# Reshaping a minibinder for threonylcarbamoyl-AMP synthase

A phenylalanine on a surface loop stood out at this site, its ring offering a nonpolar patch among many charged side chains. It belonged to the target, threonylcarbamoyl-AMP synthase from *Shewanella amazonensis*.

Target sequence: MLQVTPSQISGIIESGGVVAYPTEAVYGLGCDPDNDTAIQKLLAVKQRPWEKGLILIASSFDQLKPYIDLSRVTEAQLQAAFDKWPGPFTFVIPAKADVSPMLRGCFDTIAVRVSAHQDVRAMCYACQKPLVSTSANLAGEQPALTLAEVQTQLGDKIDAVVLGALGQSCQPSTIIDIQTGHIFRQG

Starting minibinder, 84 residues: QLKNLSEEEAKEVGRELAKKWARSTKTLVEVFEEFIEENEGVPREELKKIMEFMLENIALDLDEGHEAMMFDKQKKELEKLFNQ

Backbone model:
């Protein structure tokens, strides 16, 4: 497992690498959202069925637009997300029809977040796209909170870990349905 | 036998069931019903402890939008059936 900075990650992502990185509350695991082979590798590392989907984490809403079906979202619903972003809030939003099933799972929606975390923003900016995001752990295990825990649980299974610190929260993001405002999980 | 579990033993069983749910396409009802079928004679009070620990473990590990949606719905289904 290579240890890299946020600015060094883009080449690894472009090559289809699976990387761990710090987020607001836990280490995330990610890859190129436009590379199905990389996503399959990530799902295999986690032992996660594709049907459950993954999230996209981004530095701006513009990075997320290619994955979202804006025709199914009102301006008021988008404003509710913009009032929370950048921040530790994940919205479930209608997905474009051509978004990979491995990202959206067996749903016609996709889970997305515009992060306030400085290193996440730097990584997404360097890659010029959002990253796949899920917790850095084998499915059903405890999420990694430290580099040592990433190394213990995933060190022989992933390509790199990004050096940095977690954000200010010990809690996962708040998860909201953009169309109804329903909160699935309060962070 | 799982007839008189300590709190820590019930937590471990709950954790194992949470992993089974997280790594498959099975519903919570399916996971828990399979557990009951494989472990005959577990008293209802112990089953309730195990169920609560399983649900607690899943809730602590939810960092996915759709997984949280699935959990919210399936938790309600499991609780309804168990409390009938």
């Amino acid at each position: 497992m290579l240890q890299v900075t946020p600015s060094q990650i883009s080449g690894i992502i472009e090559s289809g690498g699976v990387v761990a990185y710090p987020t607001e509350a836990v280490y995330g695991l990610g890859c190129d959202p436009d590379n199905d082979t990389a996503i399959q590798k990530l799902l295999a590392v986690k032992q996660r069925p594709w049907e459950k989907g993954l999230i996209l984490i981004a530095s701006s809403f513009d990075q997320l637009k290619p994955y979202i079906d804006l025709s199914r979202v009102t301006e008021a619903q988008l404003q509710a997300a913009f009032d929370k972003w950048p921040g530790p809030f994940t919205f479930v939003i209608p997905a474009k029809a051509d978004v990979s099933p491995m990202l959206r799972g067996c749903f016609d929606t996709i889970a997305v977040r515009v992060s306030a975390h400085q290193d996440v923003r730097a990584m997404c900016y360097a890659c010029q796209k959002p990253l796949v995001s899920t917790s850095a752990n084998l499915a059903g295990e405890q999420p990694a909170l430290t580099l040592a825990e990433v190394q213990t649980q995933l060190g022989d299974k992933i390509d790199a870990v990004v050096l940095g610190a977690l954000g200010q929260s010990c809690q996962p993001s708040t998860i909201i349905d953009i169309q109804t405002g329903h909160i699935f999980r309060q962070g | 036998q799982l007839k008189n579990l300590s709190e820590e033993e019930a937590k471990e069983v709950g954790r194992e069931l949470a992993k089974k749910w997280a790594r498959s396409t099975k519903t919570l009802v399916e996971v828990f019903e399979e557990f009951i079928e494989e472990n005959e004679g577990v008293p209802r009070e112990e089953l309730k402890k195990i169920m609560e620990f399983m649900l607690e473990n899943i809730a602590l590990d939810l960092d996915e939008g759709h997984e949280a949606m699935m959990f919210d719905k399936q938790k309600k289904e499991l609780e309804k059936l168990f409390n009938q």

At the outset, the binder's helix 4 lay against that ring, Phe107, while helices 1 and 3 met the target loop around Gly140. A script chose the swaps, and each trial was built on and compared with the running best. Every structure and binding effect described here was computed, not measured.

## Trial 1: Glu64→Asp

Glu64→Asp was predicted to strengthen binding and became the running best. From the binder loop before helix 4, glutamate had only grazed the target's Ile55 and Ile175. Aspartate formed salt bridges with target Arg113 and Arg185, hydrogen-bonded to Ser173, and rested against Thr90 and Ile175. Since the charge was unchanged, the shorter side chain probably placed it better between the arginines.

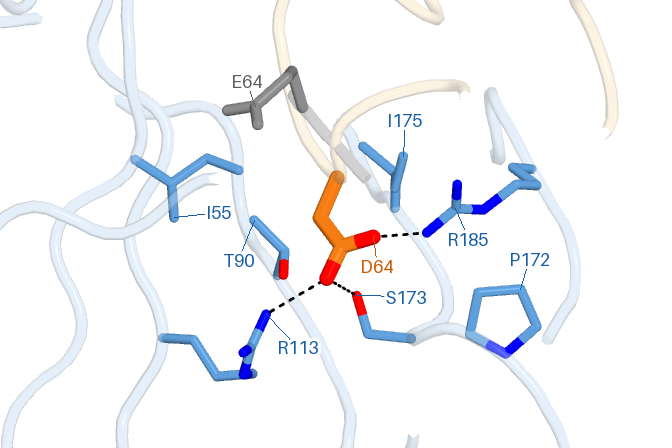
Glu64→Asp, with the old side chain gray, the new one orange, and target residues including Arg113, Ser173 and Arg185 blue. In every panel, a dashed line is a polar contact in that particular model; only those that persist from model to model count as bonds in the text.

## Trial 2: Pro43→Ser + Asp61→Asn

Pro43→Ser + Asp61→Asn slightly outperformed the running best in silico, and both were kept. Binder loop position 43 had no lasting target contact either way. On helix 3, Asn61 retained aspartate's hydrogen bond to the target's Gly140 backbone, lost those to Ser135 and Asn137, and leaned on Glu141. A neutral amide may sit more easily beside that glutamate, though neither swap was tested alone.

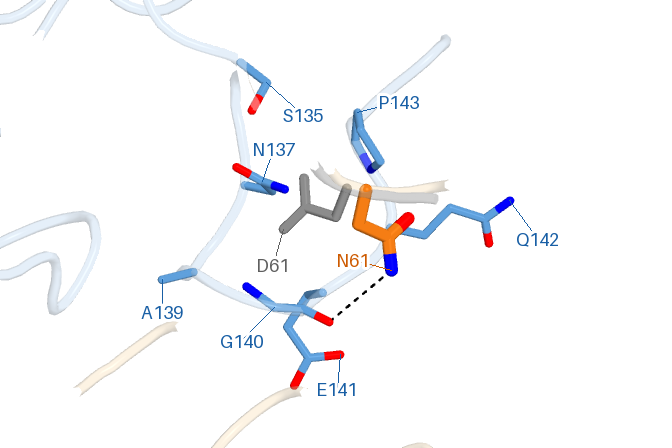
Asp61→Asn with target Ser135, Asn137, Gly140 and Glu141.

## Trial 3: Asn61→Thr + Asp72→Tyr

Asn61→Thr + Asp72→Tyr was predicted to boost binding and was carried forward. Thr61 gave up the hydrogen bond to target Gly140 but nestled against it and Glu141, while its backbone bonded to Asn137. On helix 4, Asp72 had hardly reached the target's His182 and Phe184, whereas tyrosine lay against Arg185. Aromatic rings pair well with arginine's flat end, but either swap could account for the gain.

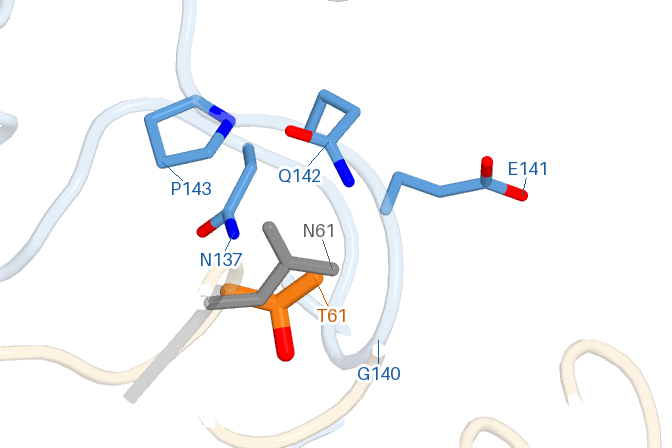
Asn61→Thr beside target Asn137, Gly140 and Glu141.

## Trial 4: Leu60→Ser + Asp64→Trp

Leu60→Ser + Asp64→Trp left predicted binding about the same and was not kept. Tryptophan surrendered the salt bridges to target Arg113 and Arg185, instead pressing against Pro172, Ser173 and Arg185 and bonding through its backbone to Thr90. On helix 3, Ser60 hydrogen-bonded to target Gln142, which leucine had only brushed. The new contacts may have offset the lost charge pairing.

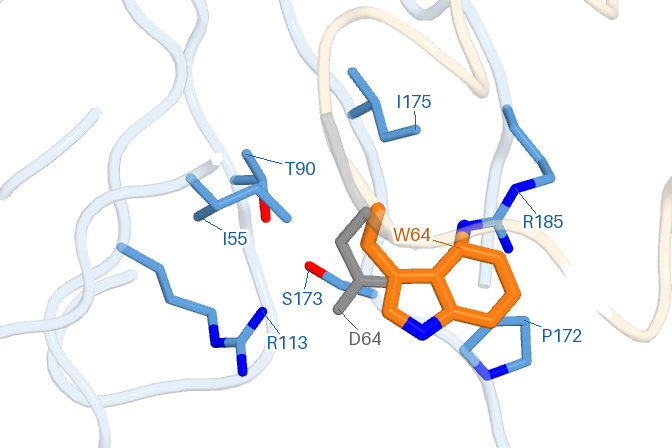
Asp64→Trp among target Thr90, Arg113, Pro172 and Arg185.

## Trial 5: His66→Tyr

His66→Tyr underperformed in silico and was dropped. This helix 4 histidine had fitted against the target's Arg104, Phe107 and Ile110 and hydrogen-bonded to Thr109. Tyrosine kept most of that and reached Val92 and Ala111, but lost Arg104. Touching more of the target was no advantage, perhaps because the smaller ring fitted better.

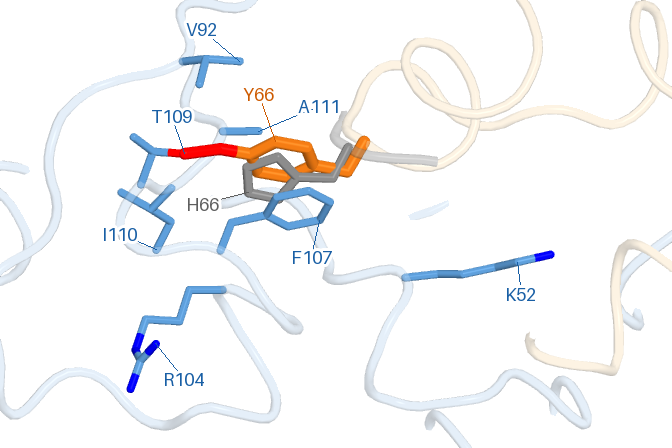
His66→Tyr with target Val92, Arg104, Phe107 and Thr109.

## Trial 6: Lys19→Asn + Leu60→Val

Lys19→Asn + Leu60→Val was predicted to weaken binding, so the running best stood. On helix 1, Asn19 bonded to the target's Gly140 backbone but could not replace lysine's salt bridge to Glu141. Binder Arg23 lost its bridge to that glutamate too, while Val60 settled against target Gln142. The lost charge pairing was a plausible cause.

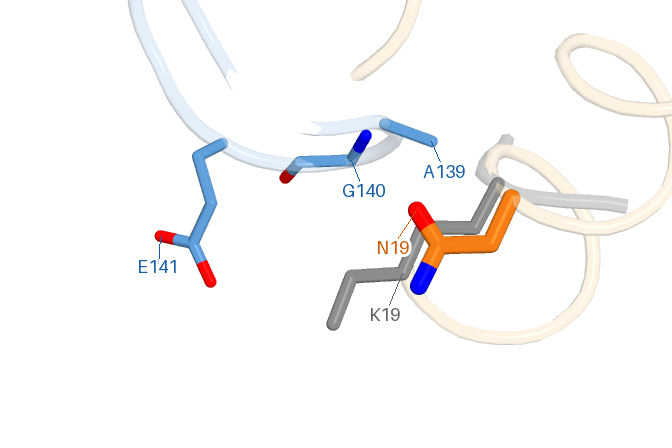
Lys19→Asn near target Ala139, Gly140 and Glu141.

## Trial 7: Thr25→Val + Glu67→Met

With Thr25→Val + Glu67→Met, the design underperformed in silico and was set aside. In the loop after helix 1, valine touched the target's Pro49 and Glu51 just as threonine had. On helix 4, Met67 stayed against target Lys52 but forfeited the salt bridge to Arg48. A nonpolar side chain may suit those basic neighbors poorly, though binder Lys19 also lost its bridge to target Glu141.

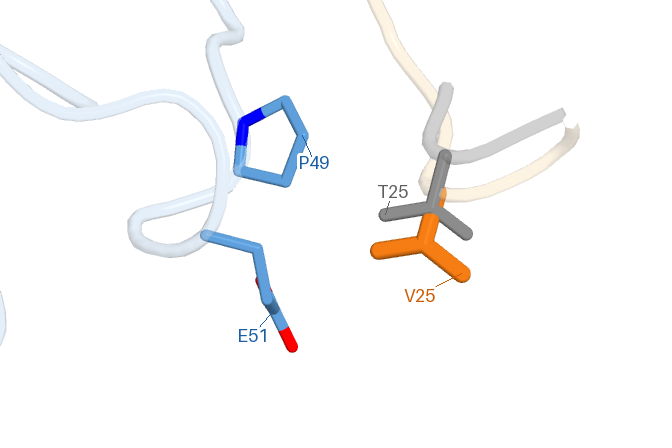
Thr25→Val beside target Pro49 and Glu51.

## Trial 8: Leu62→Glu

Leu62→Glu made no appreciable difference in silico and was not adopted. This loop leucine had scarcely met the target, while glutamate formed a salt bridge with its Arg185. However, binder Tyr72 left that arginine for target His182, so the new bridge may have been more of an exchange than an addition.

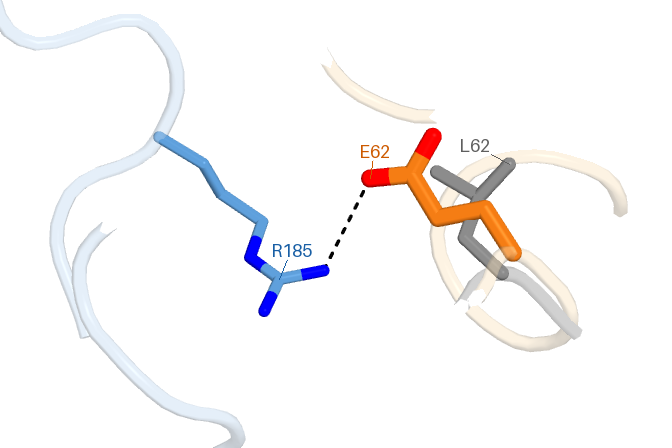
Leu62→Glu with target Arg185.

## Trial 9: Asp64→Leu + Glu67→Gln

Asp64→Leu + Glu67→Gln was predicted to diminish binding and was discarded. Leu64 lay against the target's Ser173, Ile175 and Arg185 without aspartate's salt bridges, and Gln67 reduced the bridge with target Arg48 to a hydrogen bond. Losing Asp64 had been tolerated in trial 4, but removing both acids may have cost too much on so basic a surface.

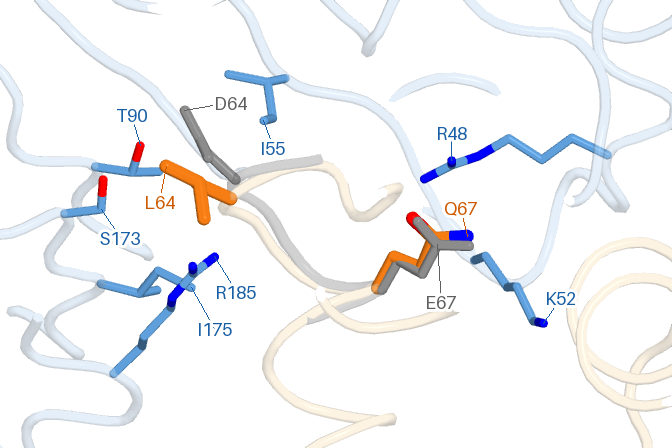
Asp64→Leu + Glu67→Gln with target Arg48, Lys52, Ile175 and Arg185.

## Trial 10: Glu67→Asp + Lys76→Glu

In silico, Glu67→Asp + Lys76→Glu underperformed, and neither swap was kept. Asp67 still paired with target Arg48 but no longer lay along it or Lys52, suggesting that length mattered as well as charge. Position 76 on helix 4 made no persistent contact, although its charge reversal could also have contributed.

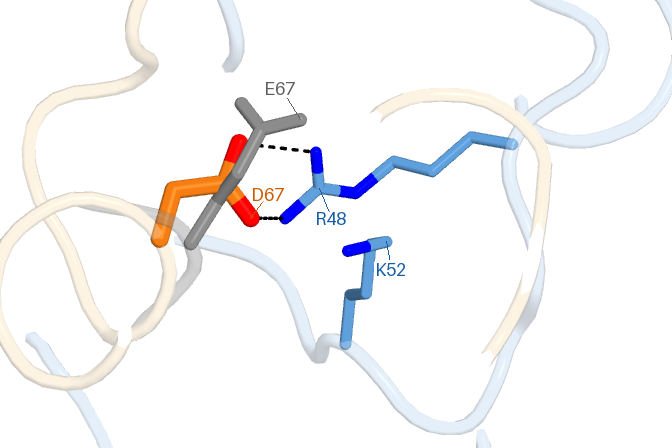
Glu67→Asp near target Arg48 and Lys52.

## Trial 11: Lys19→Trp + Leu62→Thr

Lys19→Trp + Leu62→Thr was predicted to weaken binding and went no further. Tryptophan covered the target's Gly140 and Glu141 and bonded to the Gly140 backbone, while Thr62 stayed as marginal as leucine. Binder positions 19 and 23 again lost their salt bridges to target Glu141, and a new one from binder Arg15 apparently did not compensate.

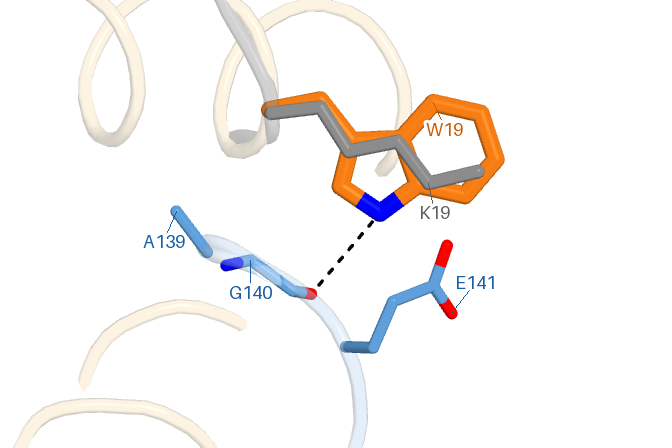
Lys19→Trp with target Ala139, Gly140 and Glu141.

## Trial 12: Asn57→His + Leu60→Gln

Asn57→His + Leu60→Gln was predicted to boost binding slightly, giving a new running best. Both helix 3 positions had only skimmed the target. Now His57 hydrogen-bonded to the target's Gly140 backbone and Gln60 to its Gln142, with nothing lost elsewhere. These polar side chains seemed to reach the loop without disturbing their neighbors.

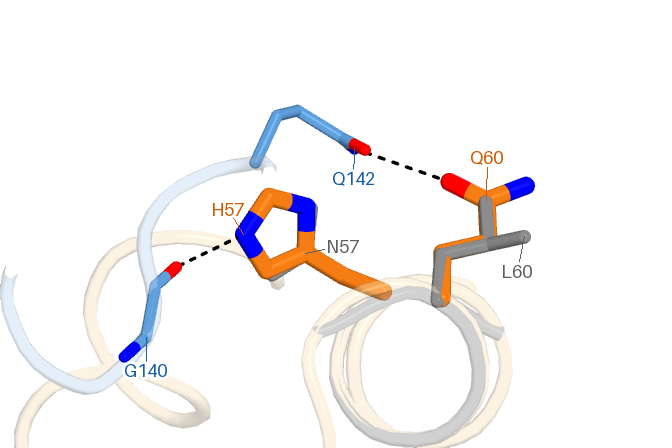
Asn57→His + Leu60→Gln beside target Gly140 and Gln142.

## Trial 13: Ala22→Tyr + Met69→Lys

Ala22→Tyr + Met69→Lys underperformed the running best in silico and was rejected. On helix 1, Tyr22 kept alanine's contacts with target Lys52 and Ala139 and added Gly140, but binder Arg23, Gln60 and Thr61 lost bonds to the Gly140 loop. On helix 4, Lys69 held target Phe184 but lost methionine's contact with Phe107. Crowding at the loop, or a charge among aromatic rings, could explain the result.

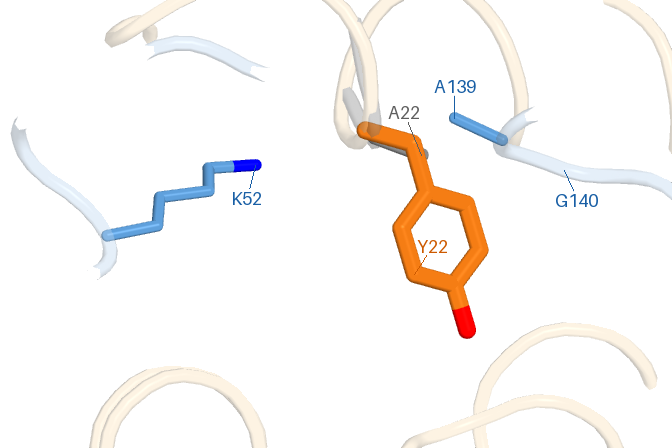
Ala22→Tyr with target Lys52, Ala139 and Gly140.

## Trial 14: Ala22→Leu + Met70→Phe

Ala22→Leu + Met70→Phe was predicted to diminish binding sharply and was dropped. Both positions kept their target partners: Lys52 and Ala139 for Leu22, and Lys52 and Phe107 for Phe70 on helix 4. Binder Arg23 and Thr61 lost their hold on target Glu141. Extra bulk may have shifted the fit, but the contacts did not explain so large a fall.

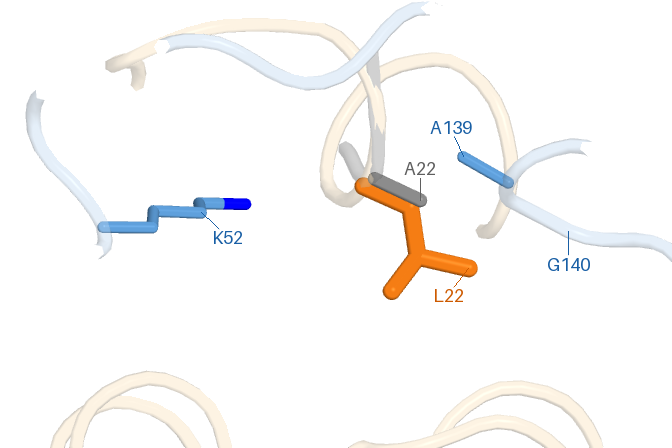
Ala22→Leu near target Lys52, Ala139 and Gly140.

## Trial 15: Ala22→Met + Met69→Leu

The design carrying Ala22→Met + Met69→Leu underperformed in silico and was not retained. Met22 added contact with target Gly140, Leu69 traded target Phe107 for Val92, and binder Gln60 and Thr61 lost hydrogen bonds. Every larger residue at binder position 22 had coincided with lost bonds to the Gly140 loop, hinting at limited room, though none was tested alone.

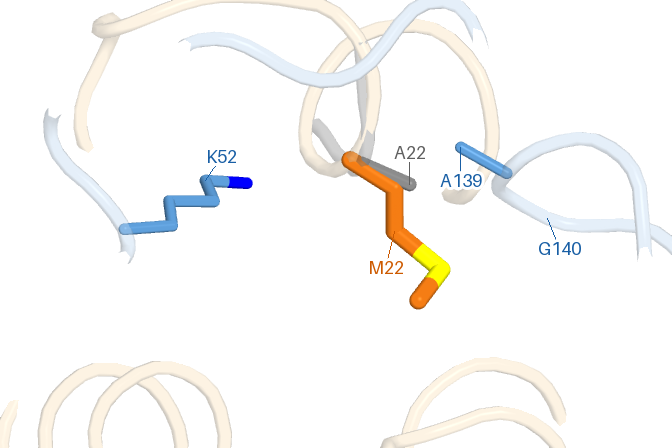
Ala22→Met beside target Lys52, Ala139 and Gly140.

## Trial 16: Trp21→Asp + Gln60→Asn

Trp21→Asp + Gln60→Asn was predicted to weaken binding, leaving the running best in place. The shorter Asn60 lost the hydrogen bond to target Gln142. On helix 1, Asp21 preserved tryptophan's backbone bond to target Lys52, but binder Ala22 lost its own. The large ring may have helped position that helix.

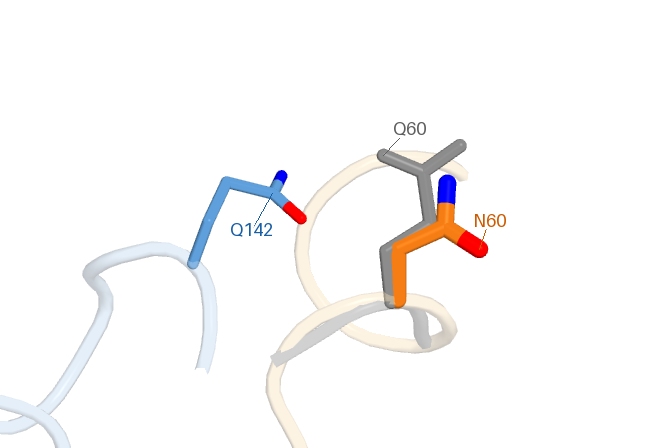
Gln60→Asn with target Gln142.

## Trial 17: Glu40→Pro + Leu62→Gly

Glu40→Pro + Leu62→Gly roughly matched the running best in silico and was not taken up. Binder loop position 40 had no stable target contact before or after, and Gly62, like leucine, merely grazed target Ser135. The leucine side chain apparently contributed little.

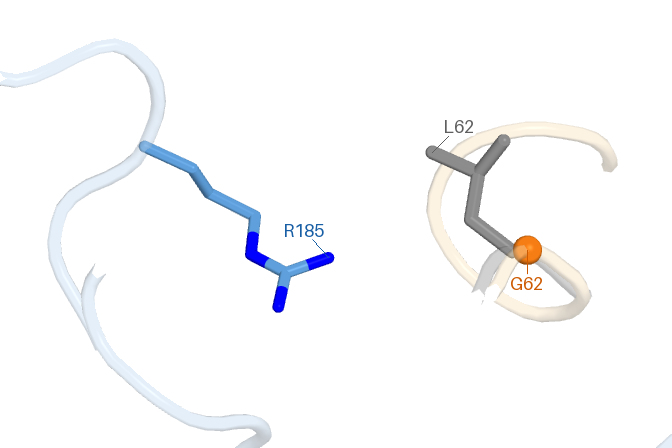
Leu62→Gly near target Arg185.

## Trial 18: Arg23→Ile + Leu62→Pro

Arg23→Ile + Leu62→Pro was predicted to diminish binding and was discarded. From helix 1, arginine had hydrogen-bonded to the target's Gln47 and Ala139 backbone and paired with Glu141. Isoleucine only rested against Gln47. Pro62 gained contact with target Val26, Pro143 and Pro172, but either this fell short of replacing the polar network or proline's rigidity carried its own cost.

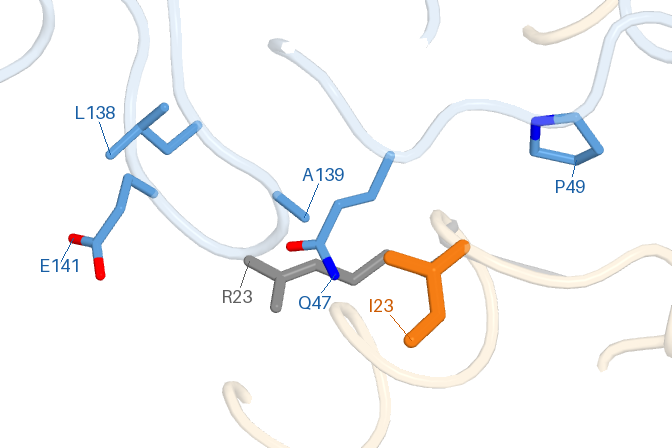
Arg23→Ile with target Gln47, Ala139 and Glu141.

## The best design

The overall best came from trial 12 and far outperformed the starting design in silico, with a confidently predicted interface. It carried Pro43→Ser + Asn57→His + Leu60→Gln + Asp61→Thr + Glu64→Asp + Asp72→Tyr.

Final sequence: QLKNLSEEEAKEVGRELAKKWARSTKTLVEVFEEFIEENEGVSREELKKIMEFMLEHIAQTLDDGHEAMMFYKQKKELEKLFNQ

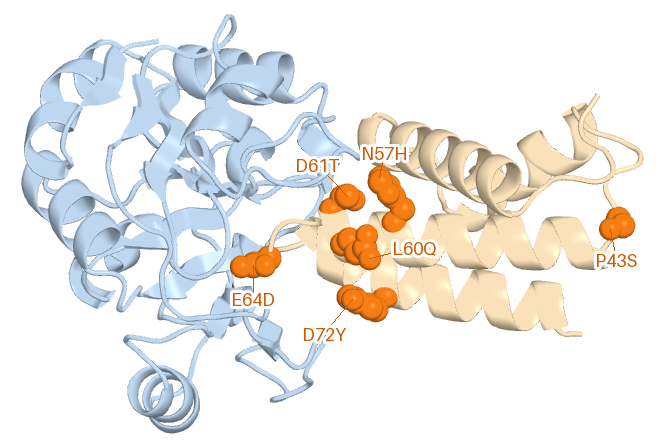
The final complex, with the target pale blue, the binder pale orange, and side chains that differ from the start as orange spheres.

## What this target wants from a binder

The predictions favored well-placed acids facing the target's arginines: a short Asp64 for Arg113 and Arg185, and a longer Glu67 for Arg48, which binder Asp63 also engaged. Glu64→Asp was the only gain traced to a single swap.

Around the target's Gly140 loop, they favored positive Lys19 and Arg23 on the binder to pair with target Glu141, a small Ala22, and polar His57, Gln60 and Thr61. On helix 4, they favored His66 and flexible Met69 and Met70 around target Phe107, with aromatic Tyr72 against target Arg185. Binder position 62 tolerated both glutamate and glycine.

The changes to avoid, mostly inferred from paired swaps, were removing charge at binder positions 19, 23 or 67, adding bulk at 22, 66 or 70, and replacing Trp21 or Met69. New contacts seldom improved predicted binding when they came at the expense of the existing polar network.